# Fitting a nanobody to the edge of a HypA strand

The only tryptophan in this sequence of HypA, a hydrogenase maturation factor from Gammaproteobacteria, lies on a β-strand. Nearby are a helix and the chain's last strand, where glutamates alternate with hydrophobic residues. The binder placed against this surface was a nanobody (VHH).

Target sequence: MHELSLCRALIDQLQQQAAVSGFSRVTQIWLEVGVLAAVVPEAMQFGFEAASHGTLAQGAQLHIIRLPAEAYCRACGVKTDIQQRYQPCPHCGEFQLEVVSGETLSVRELEVE

Starting nanobody: QVQLQESGGGLVQAGGSLRLSCAASGSGIIILRMGWYRQAPGKQRELVAAIEKDGSLEYANSVKGRFTISRDNAANTVYLQMNSLKPEDTAVYYCNVRVRPPSGLLIKYWGQGTQVTVSS

All structures and outcomes here were predicted by a model, and none was measured. Residues are numbered sequentially along each chain, not by an antibody scheme.

At the start, the nanobody's CDR3 loop ran alongside the target's last strand, with binder residues L106 and K108 making backbone hydrogen bonds to it. Framework residues Q1 and W110 also touched the target. Each candidate carried one change and was compared with its parent, the best design up to that point.

## 1. R98F

Binder R98, in CDR3, formed a salt bridge with target E109. With phenylalanine in its place, computed binding stayed about level. F98 found no stable contact with the target, so the salt bridge had gone at no evident cost. Exposed charge pairs compete with water, which may explain why this one seemed to contribute little.

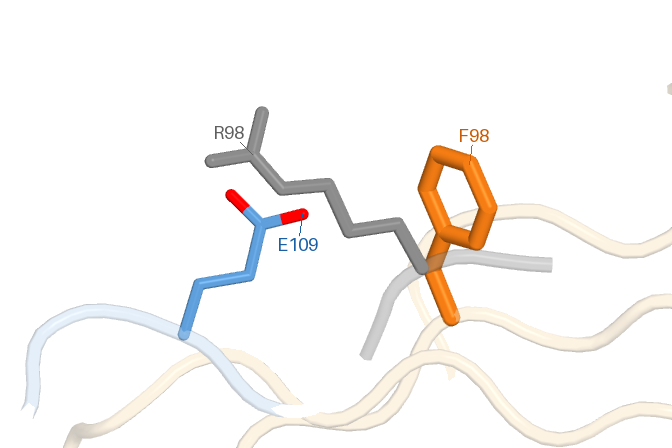
R98F near target E109, with the old side chain in gray, the new one in orange and target residues in blue. Dashes in these pictures mark polar contacts in a single prediction; the text counts only contacts that most of the models share.

## 2. R98Y

The same arginine, paired with target E109, was changed to tyrosine. This candidate ranked about the same as the parent. Despite a hydroxyl that could donate a hydrogen bond, Y98 made no lasting target contact, although binder I107 now touched target F23. Neither aromatic ring offered an advantage, and R98 stayed.

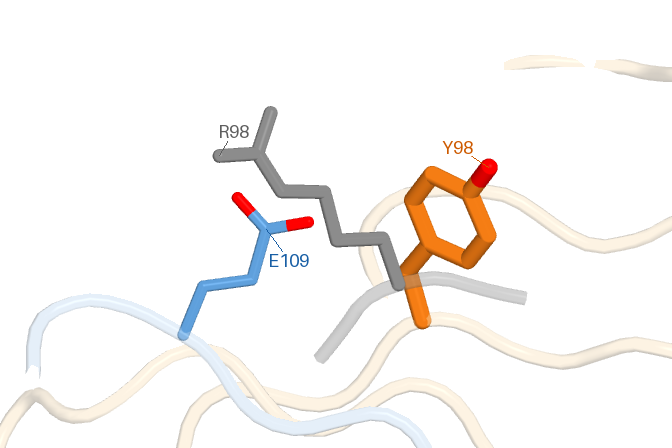
R98Y beside target E109.

## 3. S103T

Binder S103, in CDR3, only grazed Q17 on the target helix. Changing it to threonine was expected neither to help nor to hurt. T103 hydrogen-bonded to Q17 and packed against it, while binder L105 lost contact with target E109. The gain and loss may have offset each other, or both may have been minor. The change was not kept.

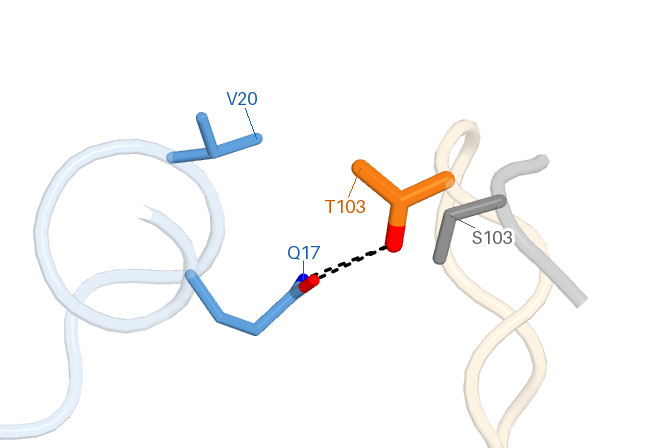
S103T with target Q17 and V20.

## 4. Y109F

Binder Y109, at the end of CDR3, rested on target V112. Phenylalanine kept the ring but removed the hydroxyl, and by the model this candidate was more likely to bind. F109 still touched V112 and also reached target S21 and F23, although binder L105 lost its contacts with target R108 and E109.

A hydroxyl is costly to bury without a hydrogen-bond partner, so the plain ring probably settled more easily into this largely nonpolar patch. The candidate became the parent.

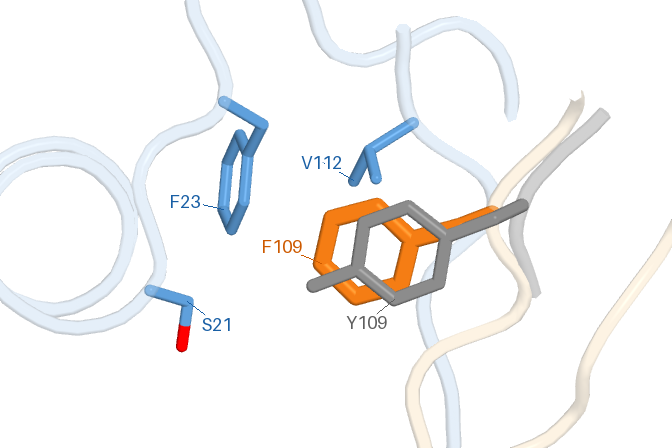
Y109F among target S21, F23 and V112.

## 5. K108A

Binder K108 lay across target W30, E109 and E111, and its backbone hydrogen-bonded to target L110 and V112. Cutting it back to alanine left computed binding essentially unchanged. A108 kept the backbone bonds and the contact with E111 but no longer reached W30 or E109. The lysine side chain apparently added little beyond what its backbone supplied. The parent was retained.

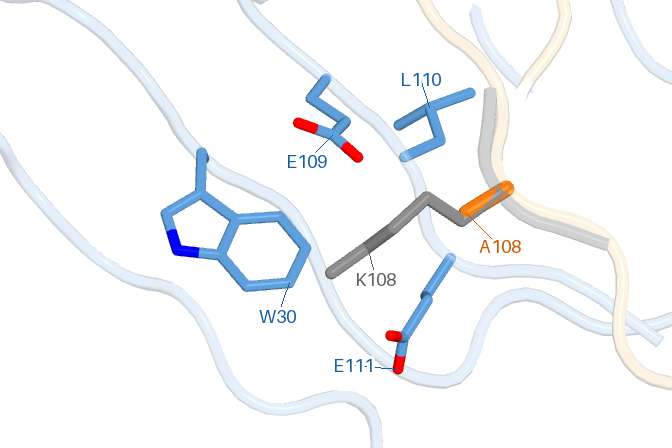
K108A with target W30, E109, L110 and E111.

## 6. K108R

Next, the lysine spanning target W30 and the flanking glutamates became arginine. Computed binding went up. Binder R108 preserved the lysine's packing and backbone bonds and added a salt bridge to target E109.

Arginine ends in a flat, positively charged guanidinium group that can lie against an aromatic ring while donating hydrogen bonds to a carboxylate. Since lysine had done no better than alanine, that shape and reach probably mattered along with the charge. The new parent carried Y109F+K108R.

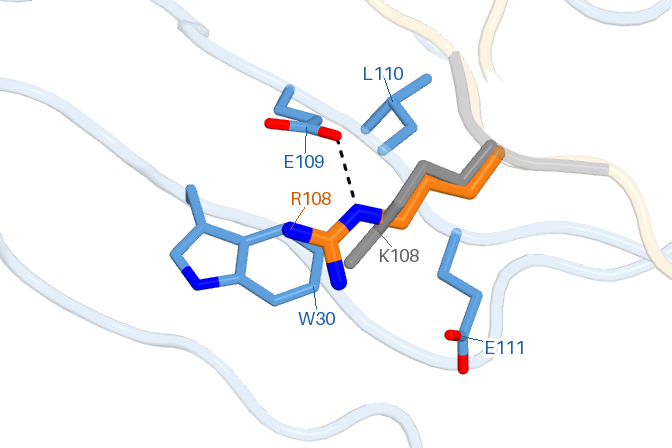
K108R against target W30, E109, L110 and E111.

## 7. L106F

Binder L106 made backbone hydrogen bonds to target R108 and L110, and it packed against target E109. A phenylalanine here ranked level with the parent. F106 made the same contacts, so the larger ring had apparently found nothing more to touch. Leucine stayed.

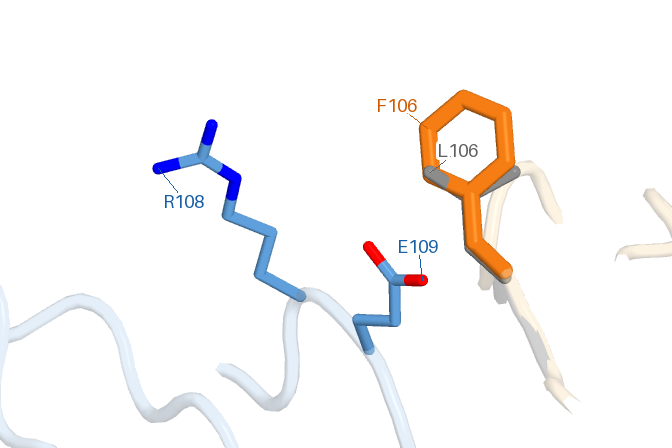
L106F next to target R108 and E109.

## 8. L106K

The same leucine, resting on target E109, was replaced by lysine. By the model, the candidate was about as likely to bind as its parent. K106 retained the backbone bonds and the packing but formed no salt bridge, even with a glutamate beside it. This position seemed to work mainly through its backbone, and the change was set aside.

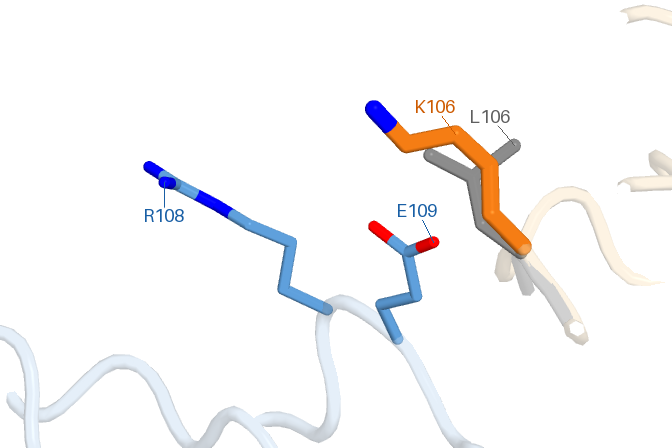
L106K next to target R108 and E109.

## 9. P101L

Binder P101, in CDR3, made only glancing contact with Q17 and S21 on the target helix. With leucine there, the candidate ranked better. Yet L101 touched those residues just as lightly, and binder I107 lost its contact with Q17.

The contacts did not explain the gain. Proline restricts the backbone, so replacing it may have let the loop take a more favorable shape. The parent now carried Y109F+K108R+P101L.

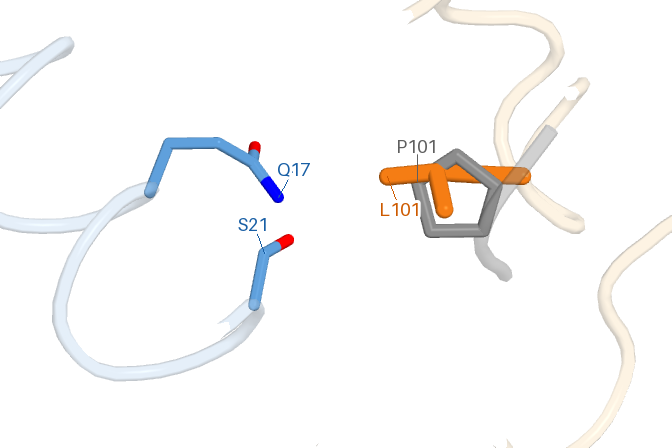
P101L near target Q17 and S21.

## 10. L101M

The new leucine, still only brushing target Q17 and S21, was changed to methionine. Computed binding held steady. M101 grazed S21 alone, and binder Q1 lost a backbone hydrogen bond that it made to target V20 in the parent. The tie was consistent with the earlier gain coming from the removal of proline, though it did not prove this. L101 was kept.

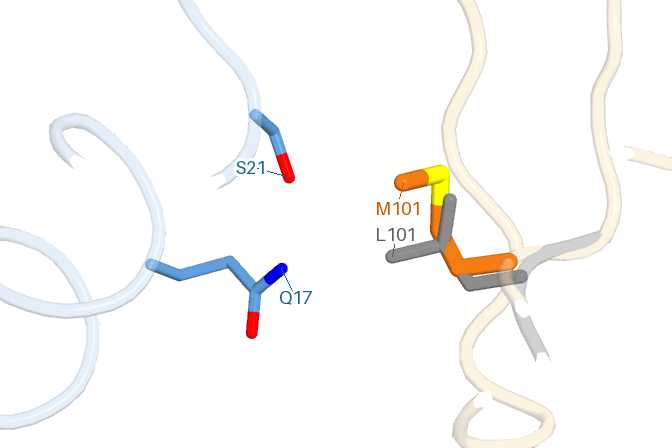
L101M near target Q17 and S21.

## 11. L105F

Binder L105 sat between Q17 on the target helix and V107 on the target's last strand. Exchanging it for phenylalanine was expected to hurt. F105 kept both contacts and added target L110, but neighboring binder L106 lost its backbone hydrogen bond to target R108. The rigid ring may have been too bulky for the space and disturbed the strand pairing. The parent kept its leucine.

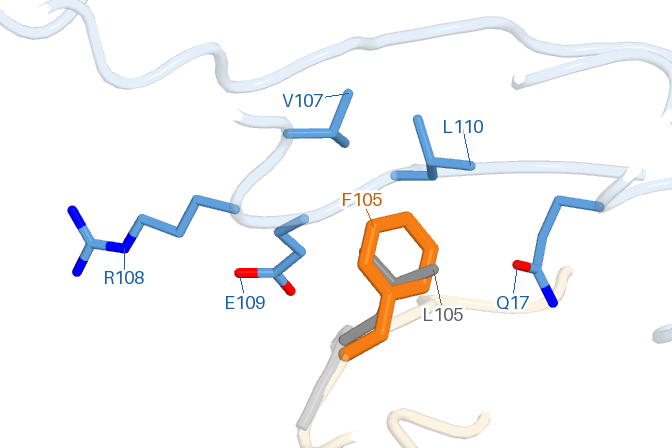
L105F among target Q17, V107, R108, E109 and L110.

## 12. R108D

Binder R108 packed on target W30, E109 and E111 and formed a salt bridge with E109. When it became aspartate, computed binding fell sharply. The model could not place this candidate on the target with confidence, so no new contacts could be read. A negative charge facing target E109 and E111 would probably be repelled, and aspartate is also a poor strand former. The change was discarded.

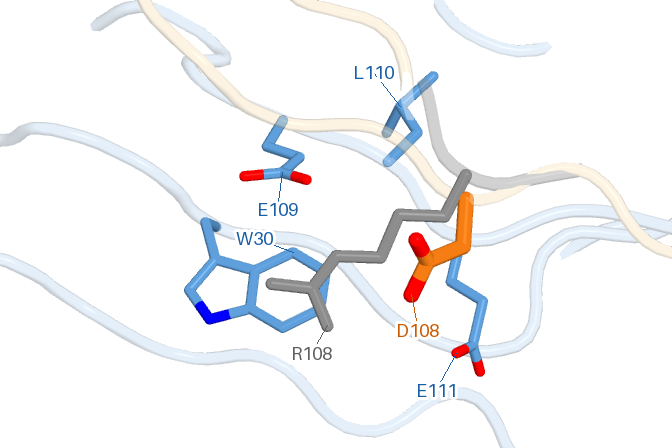
R108D laid onto the parent's pose, with target W30, E109, L110 and E111.

## 13. R108Y

Tyrosine then replaced the arginine that linked target W30 and the glutamates. This candidate ranked far worse than the parent. Y108 kept the backbone bonds and touched E109 and E111, but both the salt bridge and the W30 contact were gone.

Those losses were probably not the whole story, because alanine had lacked the same contacts and still matched lysine in an earlier parent. A bulky, uncharged ring may also have fitted poorly between the carboxylates. Arginine stayed.

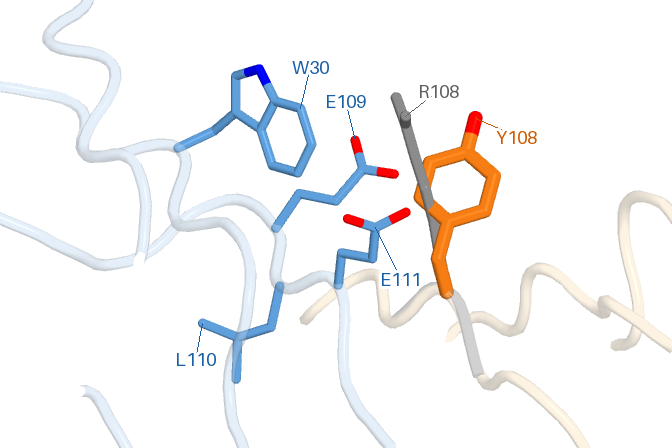
R108Y with target W30, E109, L110 and E111.

## 14. R108L

Binder R108, with its salt bridge to target E109 and its packing on W30 and E111, was changed to leucine. By the model, the candidate was less likely to bind, though the drop was smaller than with aspartate or tyrosine. L108 kept only the backbone bonds and the E111 contact, much as alanine had. It probably gave up arginine's advantage without adding a serious conflict. The parent stood.

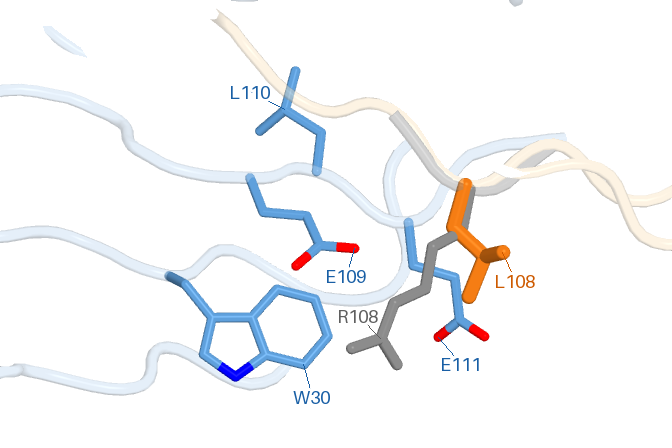
R108L with target W30, E109, L110 and E111.

## 15. L106K

Lysine was tried again at binder position 106, now in the parent that carried K108R+P101L as well as Y109F. The leucine there still paired with the target backbone and touched target E109. Computed binding showed no real change. K106 reproduced the leucine's contacts, again without a salt bridge, which supported the view that this side chain mattered little. L106 remained.

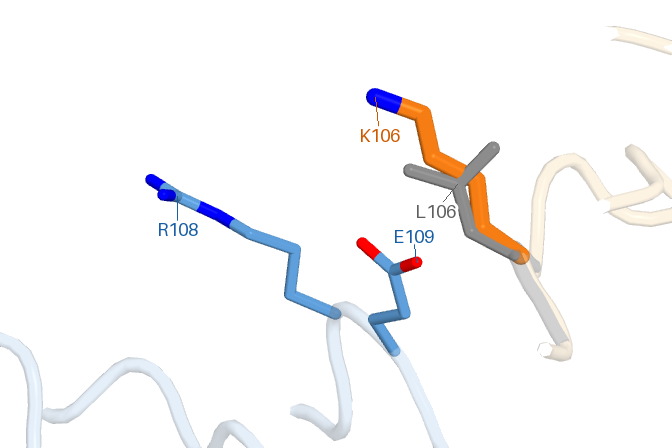
L106K in the later parent, beside target R108 and E109.

## 16. I107T

Binder I107 packed against target V112. Threonine, also branched at the β-carbon but smaller and polar, took its place, and computed binding went down. T107 touched target L110 as well as V112, and binder L101 gained contact with target Q17. However, the backbone bonds from binder Q1 to target V20 and from binder L106 to target R108 were lost.

A hydroxyl probably suited this hydrophobic face poorly, and the smaller side chain may have let the loop shift. Isoleucine was retained.

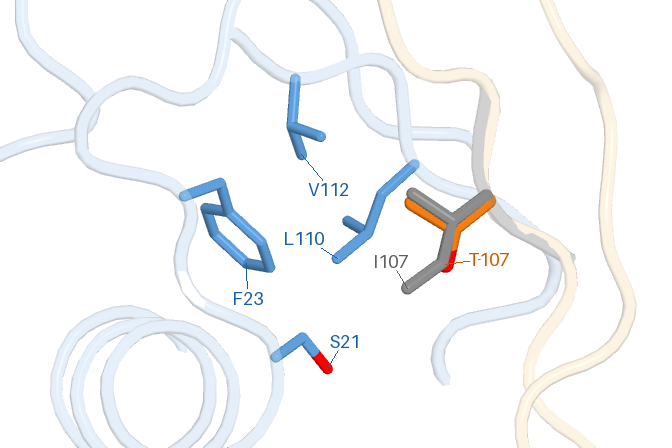
I107T with target S21, F23, L110 and V112.

## 17. L105Y

Binder L105, lodged between target Q17 and V107, was changed to tyrosine. By the model, this candidate was much less likely to bind. Y105 touched Q17, V107 and L110, just as phenylalanine had, so the contacts alone did not account for the steeper fall. Both rings may have crowded the site, with tyrosine paying an extra price for bringing a hydroxyl into nonpolar surroundings. The change was dropped.

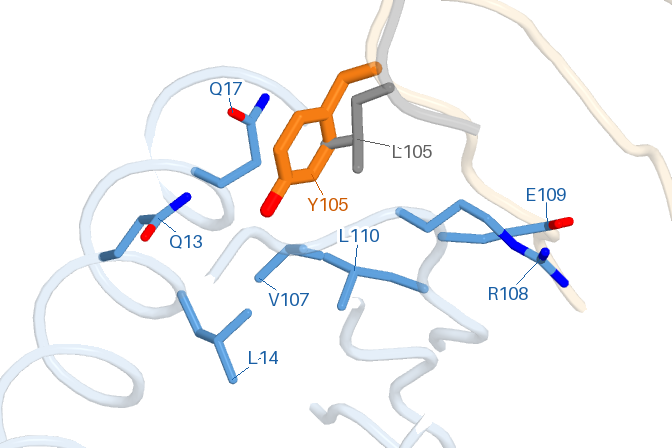
L105Y among target Q13, L14, Q17, V107 and L110.

## The final design

The best design overall carried P101L+K108R+Y109F. It ranked far better than the starting nanobody, and its interface was predicted with confidence.

Final nanobody: QVQLQESGGGLVQAGGSLRLSCAASGSGIIILRMGWYRQAPGKQRELVAAIEKDGSLEYANSVKGRFTISRDNAANTVYLQMNSLKPEDTAVYYCNVRVRLPSGLLIRFWGQGTQVTVSS

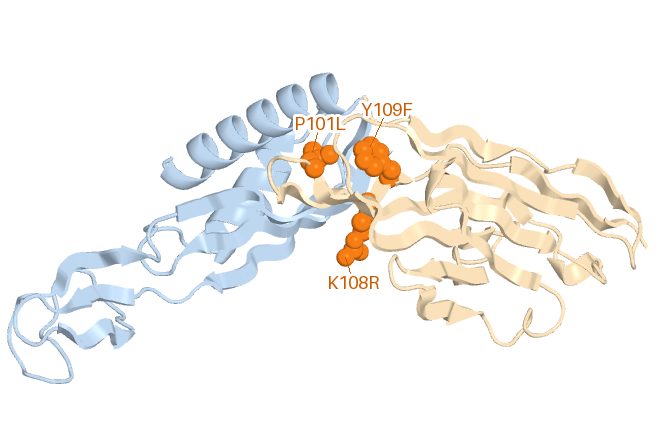
The whole final complex, with the target in pale blue, the binder in pale orange and the side chains that differ from the start as orange spheres.

## What this target wants from a binder

The predictions favored a CDR3 that paired with the target's last strand. In the final design, binder L106, R108 and W110 made backbone hydrogen bonds along target R108, L110 and V112, and W110 also hydrogen-bonded to target E111. Binder Q1 and V2 added backbone bonds to target V20 and S21.

Side chains along a strand point in alternating directions, and the two faces had different needs. Toward target W30, E109 and E111, the model preferred arginine at binder position 108. Lysine and leucine fell short of it, and tyrosine and aspartate were the residues most clearly to avoid. On the other face, it favored nonpolar residues of the appropriate size: leucine at binder position 105 against target Q17 and V107, isoleucine at 107 against target V112, and phenylalanine at 109 against target F23 and V112. Aromatic rings at 105 ranked worse, as did the hydroxyl-bearing residue tried at each of these three positions.

Binder positions 98, 103 and 106 tolerated the changes tried, and 101 did better with leucine than with proline, with methionine about as good. Extra contacts alone did not raise computed binding. The predictions favored intact strand pairing, with an arginine over the acidic face and well-fitted hydrophobic side chains on the other.